Fitting an antibody to a loop-rich site on a lysozyme inhibitor domain

How do you cover exposed hydrophobic side chains without stranding the charges beside them? That is the problem at this site on a C-type lysozyme inhibitor domain-containing protein from Dyadobacter, where loops and strands mix aromatic and aliphatic residues with acidic and basic ones. Every structure and binding effect described here is computed, not measured.

The target: MTARLLAFELTFCIAASLHGCSKNEPAVMCTEEFRSVTLLVPGDSLTTAYTVRLSNSDTIRYSQRWGLGGNHYIVLDDSYQPKLSGGVDNFRFIGTRAGQVVVSEDYVIKADQCHIEKISGKTEL

The starting antibody Fv: VH: QITLKESGPTLVKPTQTLTLTCTFSGFSVSSSDAGVSWIRQPPGKALEWLASIYRNDYKKYNPSLKSRLTVTKDTSKNQVVLTMTNMDPVDTATYYCARAIRNFFRYWGQGTLVTVSS VL: DIQMTQSPSSLSTSVGDRVTITCRASQDDDIVVAWYQQKPGKAPKLLIYDADDLQSGVASRFSGSGSGTDFTFTISSLQPEDVATYFCQQTDEPPLTFGQGTKLEIK

Folding the sequences together gives this model.
């Protein structure tokens, strides 16, 4: 009566912990969407453009030749989601012309387990 | 679910104009960093980028073929159309449409083989 | 225009072996590459983007590295389903250009 009851209670606690940690969480089904936060900057092309994650100074650059579209620039896209997953942070997009900063725009961006989402920040200037 | 599908003739005679339609779903070309591109592959050979169309009708063409290519879109139908003039047997290839995201192609149509033969 | 030159053009090796394919750009223009797998009769499948980022749903045995003009694609342990042709692509400067491909076979 003694050893069996103790082993049963210990087994139940261990099984409940393992079961609660691994099996009760639903699978996350991500869409195949590749989301981006962009900014339209009228006028001449920026000579440099990059985004800074303000909390840790992480600097994110996308080639200005990417996208092949006019005056549109990527602030952040889903390639950054793994670094932000489950969080929210402040980002600053910086653009220059001829060595002079001409764009400085702040964004609040969060990420769930699948995608980034802009909480605030401009889509165009 | 993002999908793309090419449609159009599979046999074209030399000197004729080829018109291919890409019908897609699950996205819009009005996305700011995405576009629809046409890429072809001659049998057993490398992929060759032909043209891209982005939001605001911004377009780029492969310079070696630019005089023969036109790309247009109909956003309301989720379609992009490629026109290629003066077809020649060397243009025999599988033609793909693909969604370009920062110029890498994450989503591809199944492709359509176009044979140019008298 | 940036030309992409792949090496080798074909490769035959054994299951479990490490596979390395290289791609060289004709210009050092701060480019980034993508790597694709293509099986006969199928469209290319994106494996690696931004030189070293693994596409979602792609097995972790695939990896990419490199910068400047020299880029490398690696399969850490070759599996039977990896028999295919592999292509690099520069993503930065029009015309967008692809390597000529590397045909990978199992002995």
């Amino acid at each position: 009566m003694t050893a069996r009851l103790l082993a049963f209670e210990l087994t139940f606690c261990i099984a409940a912990s393992l079961h609660g940690c691994s099996k009760n969480e639903p699978a996350v089904m991500c869409t195949e969407e590749f989301r981006s936060v962009t900014l339209l900057v009228p006028g001449d092309s920026l000579t440099t453009a990059y985004t800074v994650r303000l909390s840790n100074s992480d600097t994110i650059r996308y080639s200005q030749r990417w996208g092949l579209g006019g005056n549109h620039y990527i602030v952040l896209d889903d390639s950054y989601q793994p670094k932000l997953s489950g969080g929210v942070d402040n980002f600053r997009f910086i653009g220059t012309r001829a060595g002079q900063v001409v764009v400085s725009e702040d964004y609040v961006i969060k990420a769930d387990q699948c995608h980034i989402e802009k909480i605030s920040g401009k889509t165009e200037l | 679910q993002i999908t793309l599908k090419e449609s159009g003739p599979t046999l074209v005679k030399p000197t004729q104009t080829l018109t291919l339609t890409c019908t897609f779903s699950g996205f819009s070309v009005s996305s700011s960093d995405a576009g629809v591109s046409w890429i072809r592959q001659p049998p057993g050979k490398a992929l060759e980028w032909l043209a891209s169309i982005y939001r605001n009708d911004y377009k780029k063409y492969n310079p070696s073929l630019k005089s023969r290519l036109t790309v247009t879109k109909d956003t309301s139908k989720n379609q992009v159309v490629l026109t290629m003039t003066n077809m020649d047997p060397v243009d025999t290839a599988t033609y793909y449409c693909a969604r370009a995201i920062r110029n890498f192609f994450r989503y591809w149509g199944q492709g359509t083989l176009v044979t140019v033969s008298s | 225009d940036i030309q992409m030159t792949q090496s080798p053009s074909s490769l035959s090796t054994s299951v479990g072996d490490r596979v390395t394919i290289t791609c060289r750009a004709s210009q050092d223009d701060d480019i980034v590459v993508a790597w694709y797998q293509q099986k006969p009769g199928k469209a290319p499948k994106l494996l690696i983007y931004d030189a070293d980022d693994l596409q979602s749903g792609v097995a972790s045995r695939f990896s990419g590295s490199g910068s400047g003009t020299d880029f490398t694609f690696t399969i850490s342990s070759l599996q039977p389903e990896d028999v295919a042709t592999y292509f690099c692509q520069q993503t930065d400067e029009p015309p967008l250009t692809f390597g000529q491909g590397t045909k990978l076979e199992i002995k």

Binder residues carry HC for the heavy chain or LC for the light chain, and unprefixed residues are the target's. Numbering is sequential along each chain.

At the start, HC Arg102 forms a salt bridge with Asp77, HC Ile101 and HC Arg106 lie against Phe34, and LC Asp29 and LC Glu93 pair with Arg65. Each candidate is made from, and compared with, the best design so far, called the parent.

How does HC R106Y with LC E93D stack up against the parent?

Result: behind it in predicted binding. In the parent, HC Arg106 touches Phe34 and LC Glu93 pairs with Arg65. The shorter aspartate might struggle to reach that partner, but the candidate cannot be placed reliably, and either substitution could be responsible.

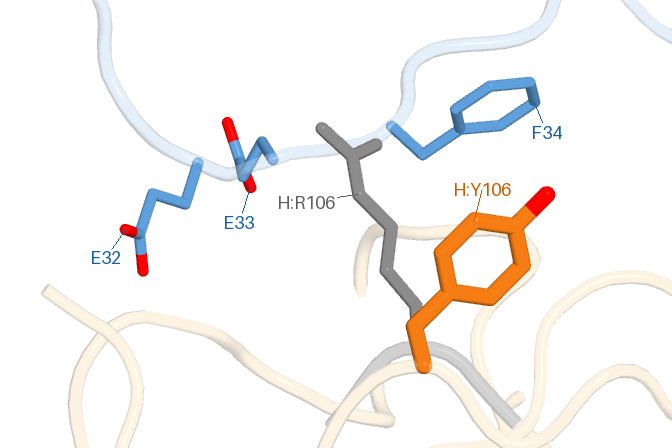
HC R106Y near target Glu32, Glu33 and Phe34, with the old side chain gray, the new one orange and target residues blue. Throughout, dashed lines are the polar contacts of just the one model drawn; a bond that most other predictions lack is treated as absent in the text.

Is HC D33Y affinity-enhancing, affinity-reducing or neutral?

Result: predicted to be neutral, so the parent stays. HC Asp33 only grazes Ser36 and Thr38, whereas tyrosine meets Phe34, Ser36, Leu68 and Ile74 and hydrogen bonds to Asp77. The added contacts do not explain the tie.

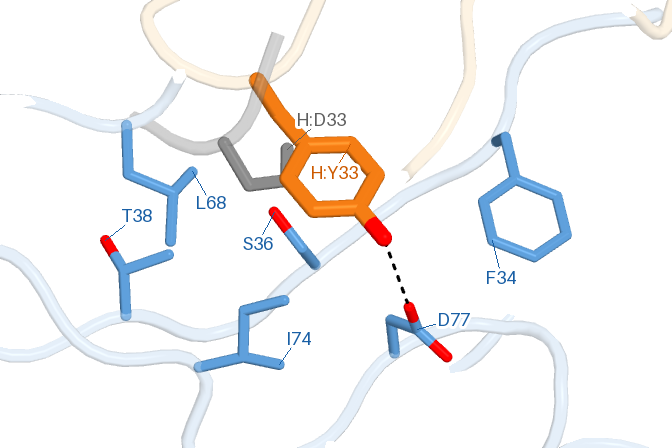
HC D33Y among target Phe34, Ser36, Leu68, Ile74 and Asp77.

Does HC Y58I compromise binding?

Result: no, it is predicted to match the parent, which is retained. Isoleucine rests on Gly69 as tyrosine does, while HC Ser32 picks up His72 and HC Tyr54 picks up Trp66. A nonpolar side chain seems able to stand in for the ring.

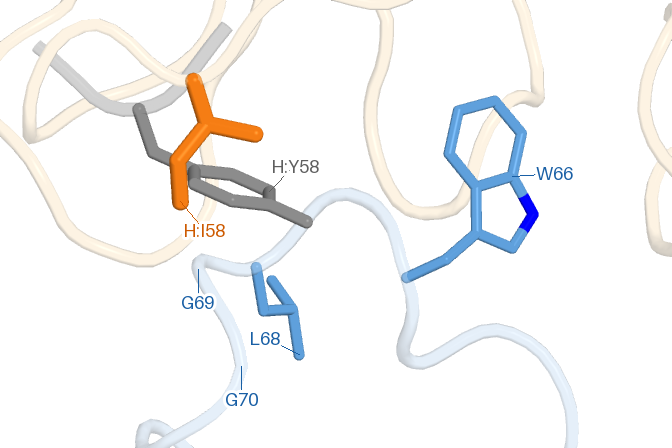
HC Y58I beside target Trp66, Leu68 and Gly69.

Where does HC Y54F with HC N103Q stand against the parent?

Result: roughly level in the prediction, and not kept. HC Phe54 holds Leu68 and trades Gly67 for Trp66, which the longer HC Gln103 also meets more fully than asparagine does. The binder shifts, and HC Arg106 hydrogen bonds to the Glu32 backbone. The tyrosine hydroxyl appears dispensable in this pairing.

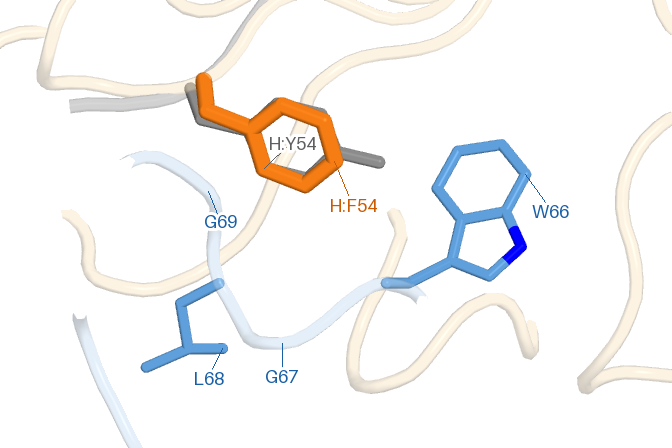
HC Y54F beside target Trp66, Gly67 and Leu68.

Does HC S32F with HC Y107F raise affinity, lower it or leave it alone?

Result: expected affinity is about unchanged, and the parent stays. HC Ser32 hardly reaches Thr38, while phenylalanine there meets His72. HC Phe107 still touches Glu32 but lacks the hydroxyl that bonds to its backbone. A gain and a loss may be cancelling.

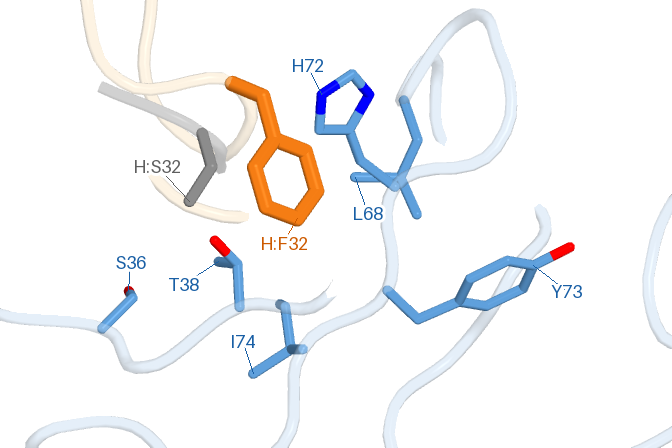
HC S32F near target Thr38, Leu68 and His72.

Does pairing HC R106Y with LC D50A compromise binding?

Result: yes, predicted binding suffers. The substitutions replace an arginine lying on Phe34 and an aspartate brushing Trp66 and Ser79, and no trustworthy arrangement emerges. HC R106Y is common to two setbacks, which casts suspicion on it without isolating it.

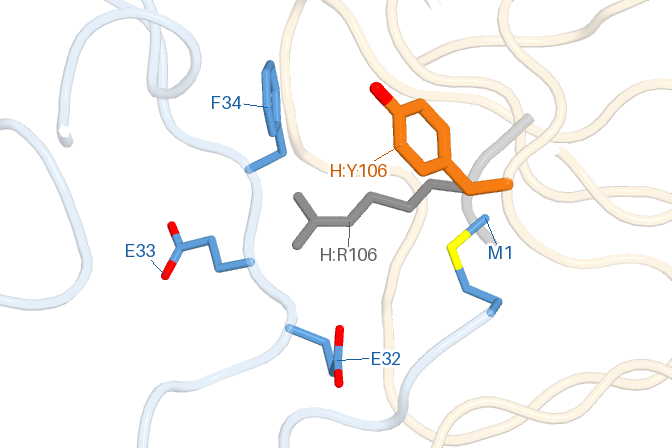
HC R106Y near target Met1, Glu32, Glu33 and Phe34.

How does HC D33V with HC R106D compare with the parent?

Result: ahead in predicted binding, so both substitutions carry forward. Where HC Asp33 skims the surface, valine settles against Ser36 and Leu68, plausibly because a nonpolar group is easier to bury than a carboxylate. HC Asp106 gives up Phe34 and has no stable partner. The Glu32 backbone loses its hydrogen bond from HC Tyr107 and gains one from HC Arg99. Neither substitution can take sole credit.

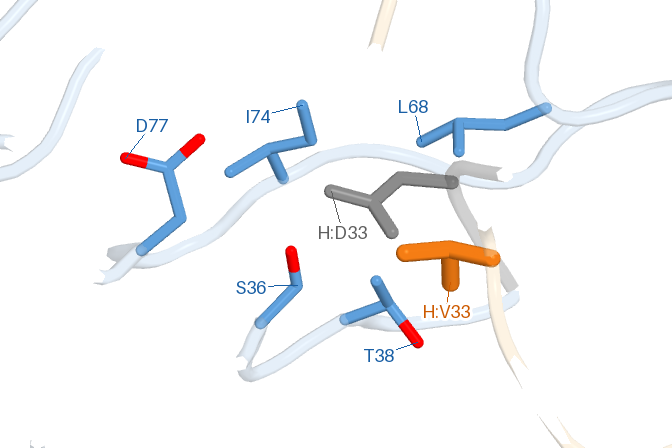
HC D33V near target Ser36, Thr38, Leu68 and Ile74.

Would you class HC I101Y as affinity-enhancing, affinity-reducing or neutral?

Result: affinity-reducing, as modelled. Tyrosine keeps isoleucine's contact with Phe34, adds Ile74 and hydrogen bonds to Asp77. But the binder moves, and despite other new contacts, HC Ile2 loses Glu32 and HC Val33 loses Ser36. The larger ring may fit only at its neighbours' expense.

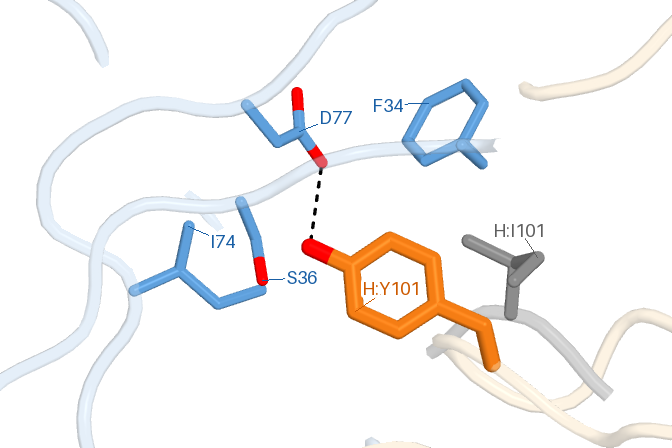
HC I101Y among target Phe34, Ile74 and Asp77.

Is binding compromised by HC Y54W with HC Y58I?

Result: no, the candidate is predicted to tie, and the parent stays. Tryptophan keeps Trp66 and adds Gly67, while isoleucine draws back from Leu68 and Gly69. HC Arg55 gains a hydrogen bond to the Leu68 backbone, but LC Asp92 and LC Glu93 lose their salt bridges to Arg65, perhaps an even trade.

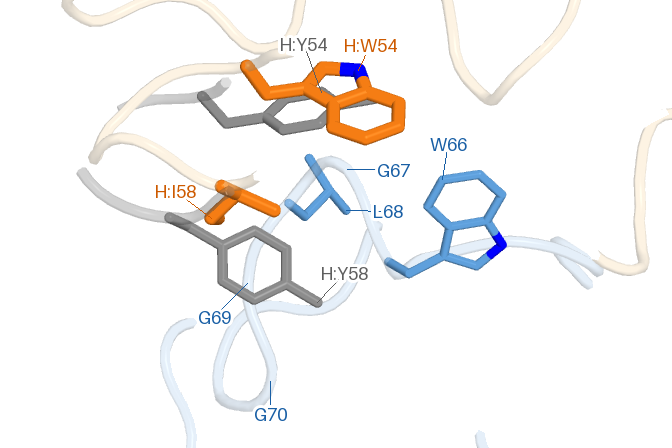
HC Y54W and HC Y58I along target Trp66 to Gly70.

How does HC R99Y stack up against the parent?

Result: far behind in predicted binding. HC Arg99 hydrogen bonds to the Glu32 backbone, and with tyrosine there the complex has no dependable model. This lone substitution shows that the position matters, probably because arginine's reach and positive charge suit the acidic stretch at Glu32 and Glu33.

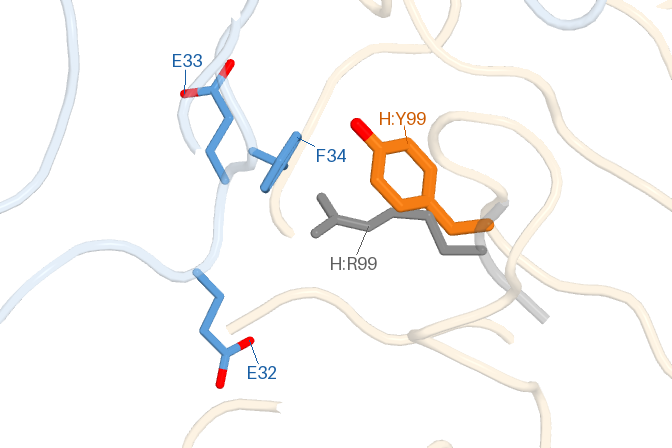
HC R99Y near target Glu32, Glu33 and Phe34.

Is HC Y58K with LC D29I affinity-enhancing, affinity-reducing or neutral?

Result: predicted to be strongly affinity-reducing. The parent's HC Tyr58 covers Leu68 and Gly69, while LC Asp29 has no lasting contact. Placing a charged lysine against that uncharged surface is the likelier culprit, though the candidate's geometry is too uncertain to tell.

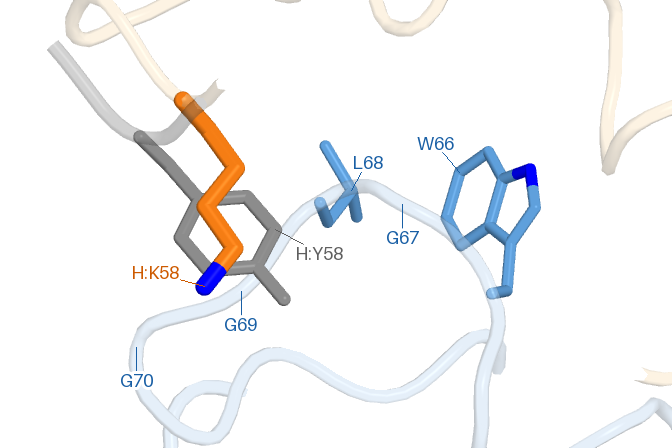
HC Y58K along target Trp66 to Gly70.

Does HC Y54D with HC Y58Q compromise binding?

Result: yes, severely, in the prediction. Rings that lie on Trp66 and on Leu68 and Gly69 give way to polar side chains, and no convincing placement is found. Since phenylalanine or tryptophan is tolerated at HC 54, and isoleucine at HC 58, lost hydrophobic cover is a reasonable explanation.

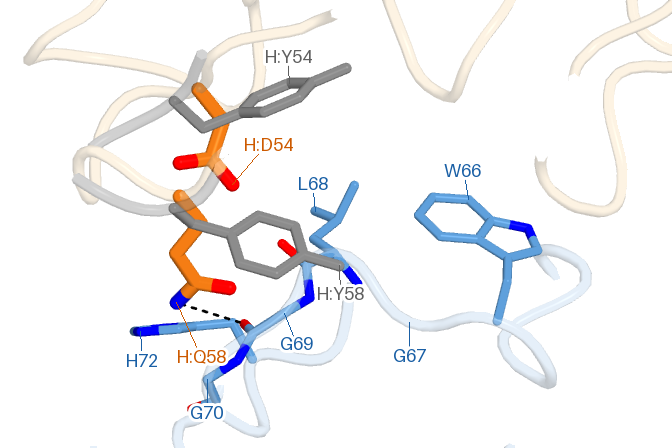
HC Y54D and HC Y58Q near target Trp66 to Gly70 and His72.

How does HC S32L with LC V32F fare against the parent?

Result: ahead in computed binding, and it becomes the parent. Neither old side chain touches the target consistently. Now HC Leu32 reaches Leu68 and His72, and LC Phe32 lies across Arg61, Tyr62 and Ser63. The binder shifts, with HC Val33 exchanging Leu68 for Phe34 and Ile74 and some contact with Glu32 lost. Both larger side chains seem to fill unused space, though their contributions cannot be separated.

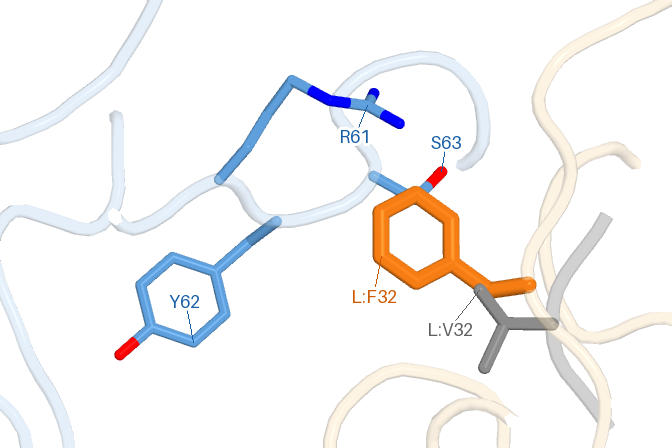
LC V32F beside target Arg61, Tyr62 and Ser63.

Does LC D29I alone enhance affinity, reduce it or make no difference?

Result: it enhances predicted affinity and is kept. Aspartate only brushes Arg65, and isoleucine has no persistent contact, so any benefit is probably indirect. Elsewhere, HC Lys60 and the HC Arg102 backbone gain hydrogen bonds to Trp66, and LC Glu93 settles against Arg65. This also points to HC Y58K as the trouble in the earlier pairing, although the parent differs.

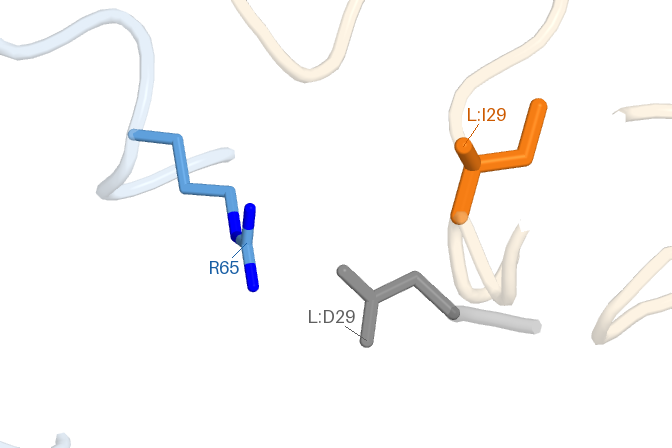
LC D29I near target Arg65.

Does HC K60Y compromise binding?

Result: yes, modelled binding is weaker. Lysine lies against Trp66 and hydrogen bonds to its backbone, whereas tyrosine touches Gly67 instead. HC Trp49 and the HC Arg102 backbone also lose Trp66, and HC Tyr58 loses Leu68. The rigid ring apparently unsettles the fit around this loop.

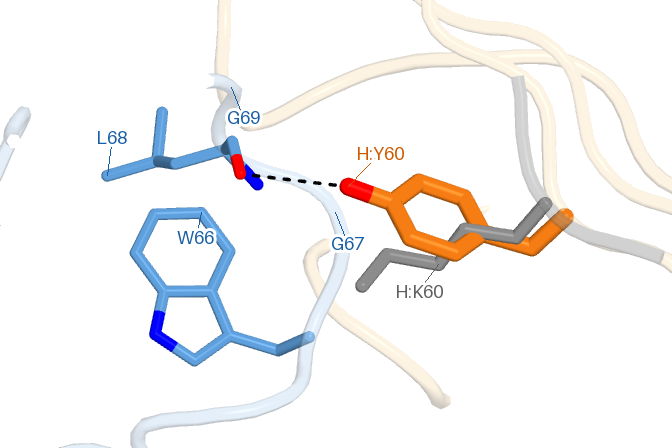
HC K60Y along target Trp66 to Gly69.

Where does HC R102V with LC F32Q land relative to the parent?

Result: far behind in predicted binding. HC Arg102 touches Tyr62 and Ile74, pairs with Asp77 and bonds through its backbone to Trp66. Valine merely rests on Trp66 and Leu68. LC Gln32 keeps Ser63 but loses Arg61 and Tyr62. Both the missing charge pair and the missing ring may contribute.

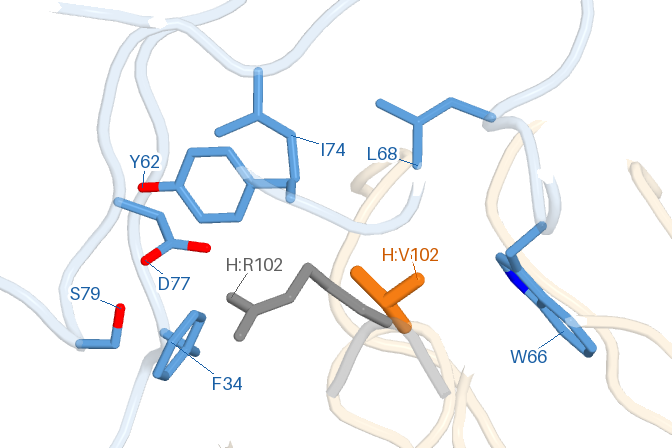
HC R102V among target Tyr62, Trp66, Leu68, Ile74 and Asp77.

Is HC R102W with LC D53E affinity-enhancing, affinity-reducing or neutral?

Result: strongly affinity-reducing, as computed. LC Glu53 preserves the salt bridge to Lys83. Tryptophan keeps Ile74 and the backbone bond to Trp66 and spreads along Trp66 to Leu68, but loses Tyr62 and Asp77, while HC Tyr54 loses Trp66. Bulk seems a poor replacement for arginine's charge, though neither substitution is tested alone.

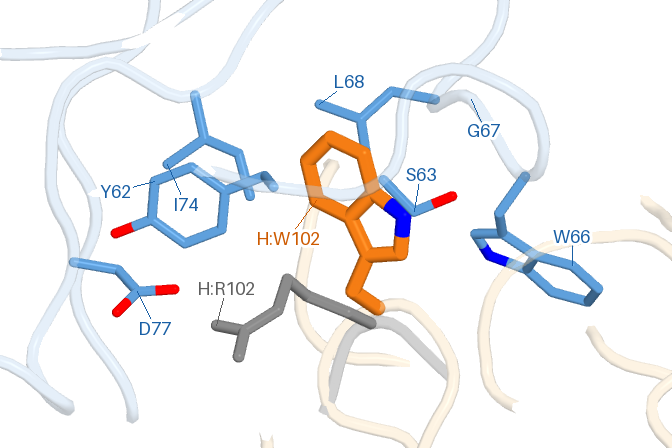
HC R102W among target Tyr62, Trp66, Leu68, Ile74 and Asp77.

The best design in the series carries HC S32L, HC D33V, HC R106D, LC D29I and LC V32F. It is predicted to bind far better than the start, and its interface is modelled with confidence.

Its sequence: VH: QITLKESGPTLVKPTQTLTLTCTFSGFSVSSLVAGVSWIRQPPGKALEWLASIYRNDYKKYNPSLKSRLTVTKDTSKNQVVLTMTNMDPVDTATYYCARAIRNFFDYWGQGTLVTVSS VL: DIQMTQSPSSLSTSVGDRVTITCRASQDIDIFVAWYQQKPGKAPKLLIYDADDLQSGVASRFSGSGSGTDFTFTISSLQPEDVATYFCQQTDEPPLTFGQGTKLEIK

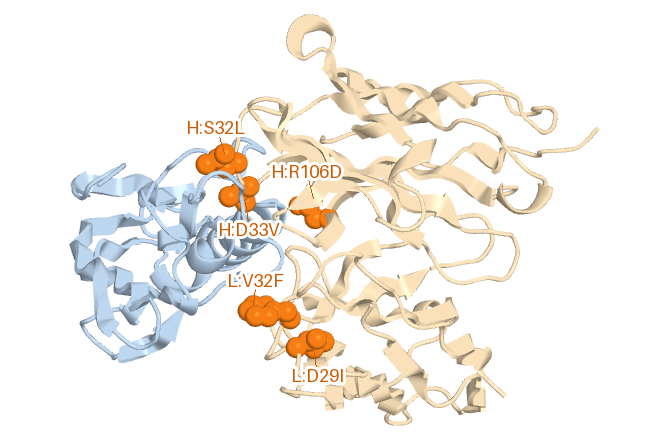
The whole final complex, with the target pale blue, the binder pale orange and side chains that differ from the start as orange spheres.

The predictions favor a binder that surrounds Trp66, here with HC Trp49, HC Tyr54, HC Lys60, HC Asn103, LC Pro94 and LC Leu96. They favor an aromatic ring at HC 54, tyrosine or isoleucine at HC 58, and lysine at HC 60. Moderately sized aliphatic residues at HC 32, HC 33 and HC 101 suit the surface around Phe34, Leu68, His72 and Ile74, and phenylalanine at LC 32 suits Arg61 to Ser63, though much of this evidence comes from paired substitutions. Isoleucine is preferred to aspartate at LC 29, even without direct contact.

Among polar residues, the predictions favor arginine at HC 99 for the Glu32 backbone and at HC 102 for Asp77. In the final model, LC Asp30, LC Asp53 and LC Glu93 answer the charges of Arg61, Lys83 and Arg65, respectively. The changes to avoid are replacing either arginine, making HC 54 and HC 58 polar or charged, and putting tyrosine at HC 60, HC 101 or, less certainly, HC 106.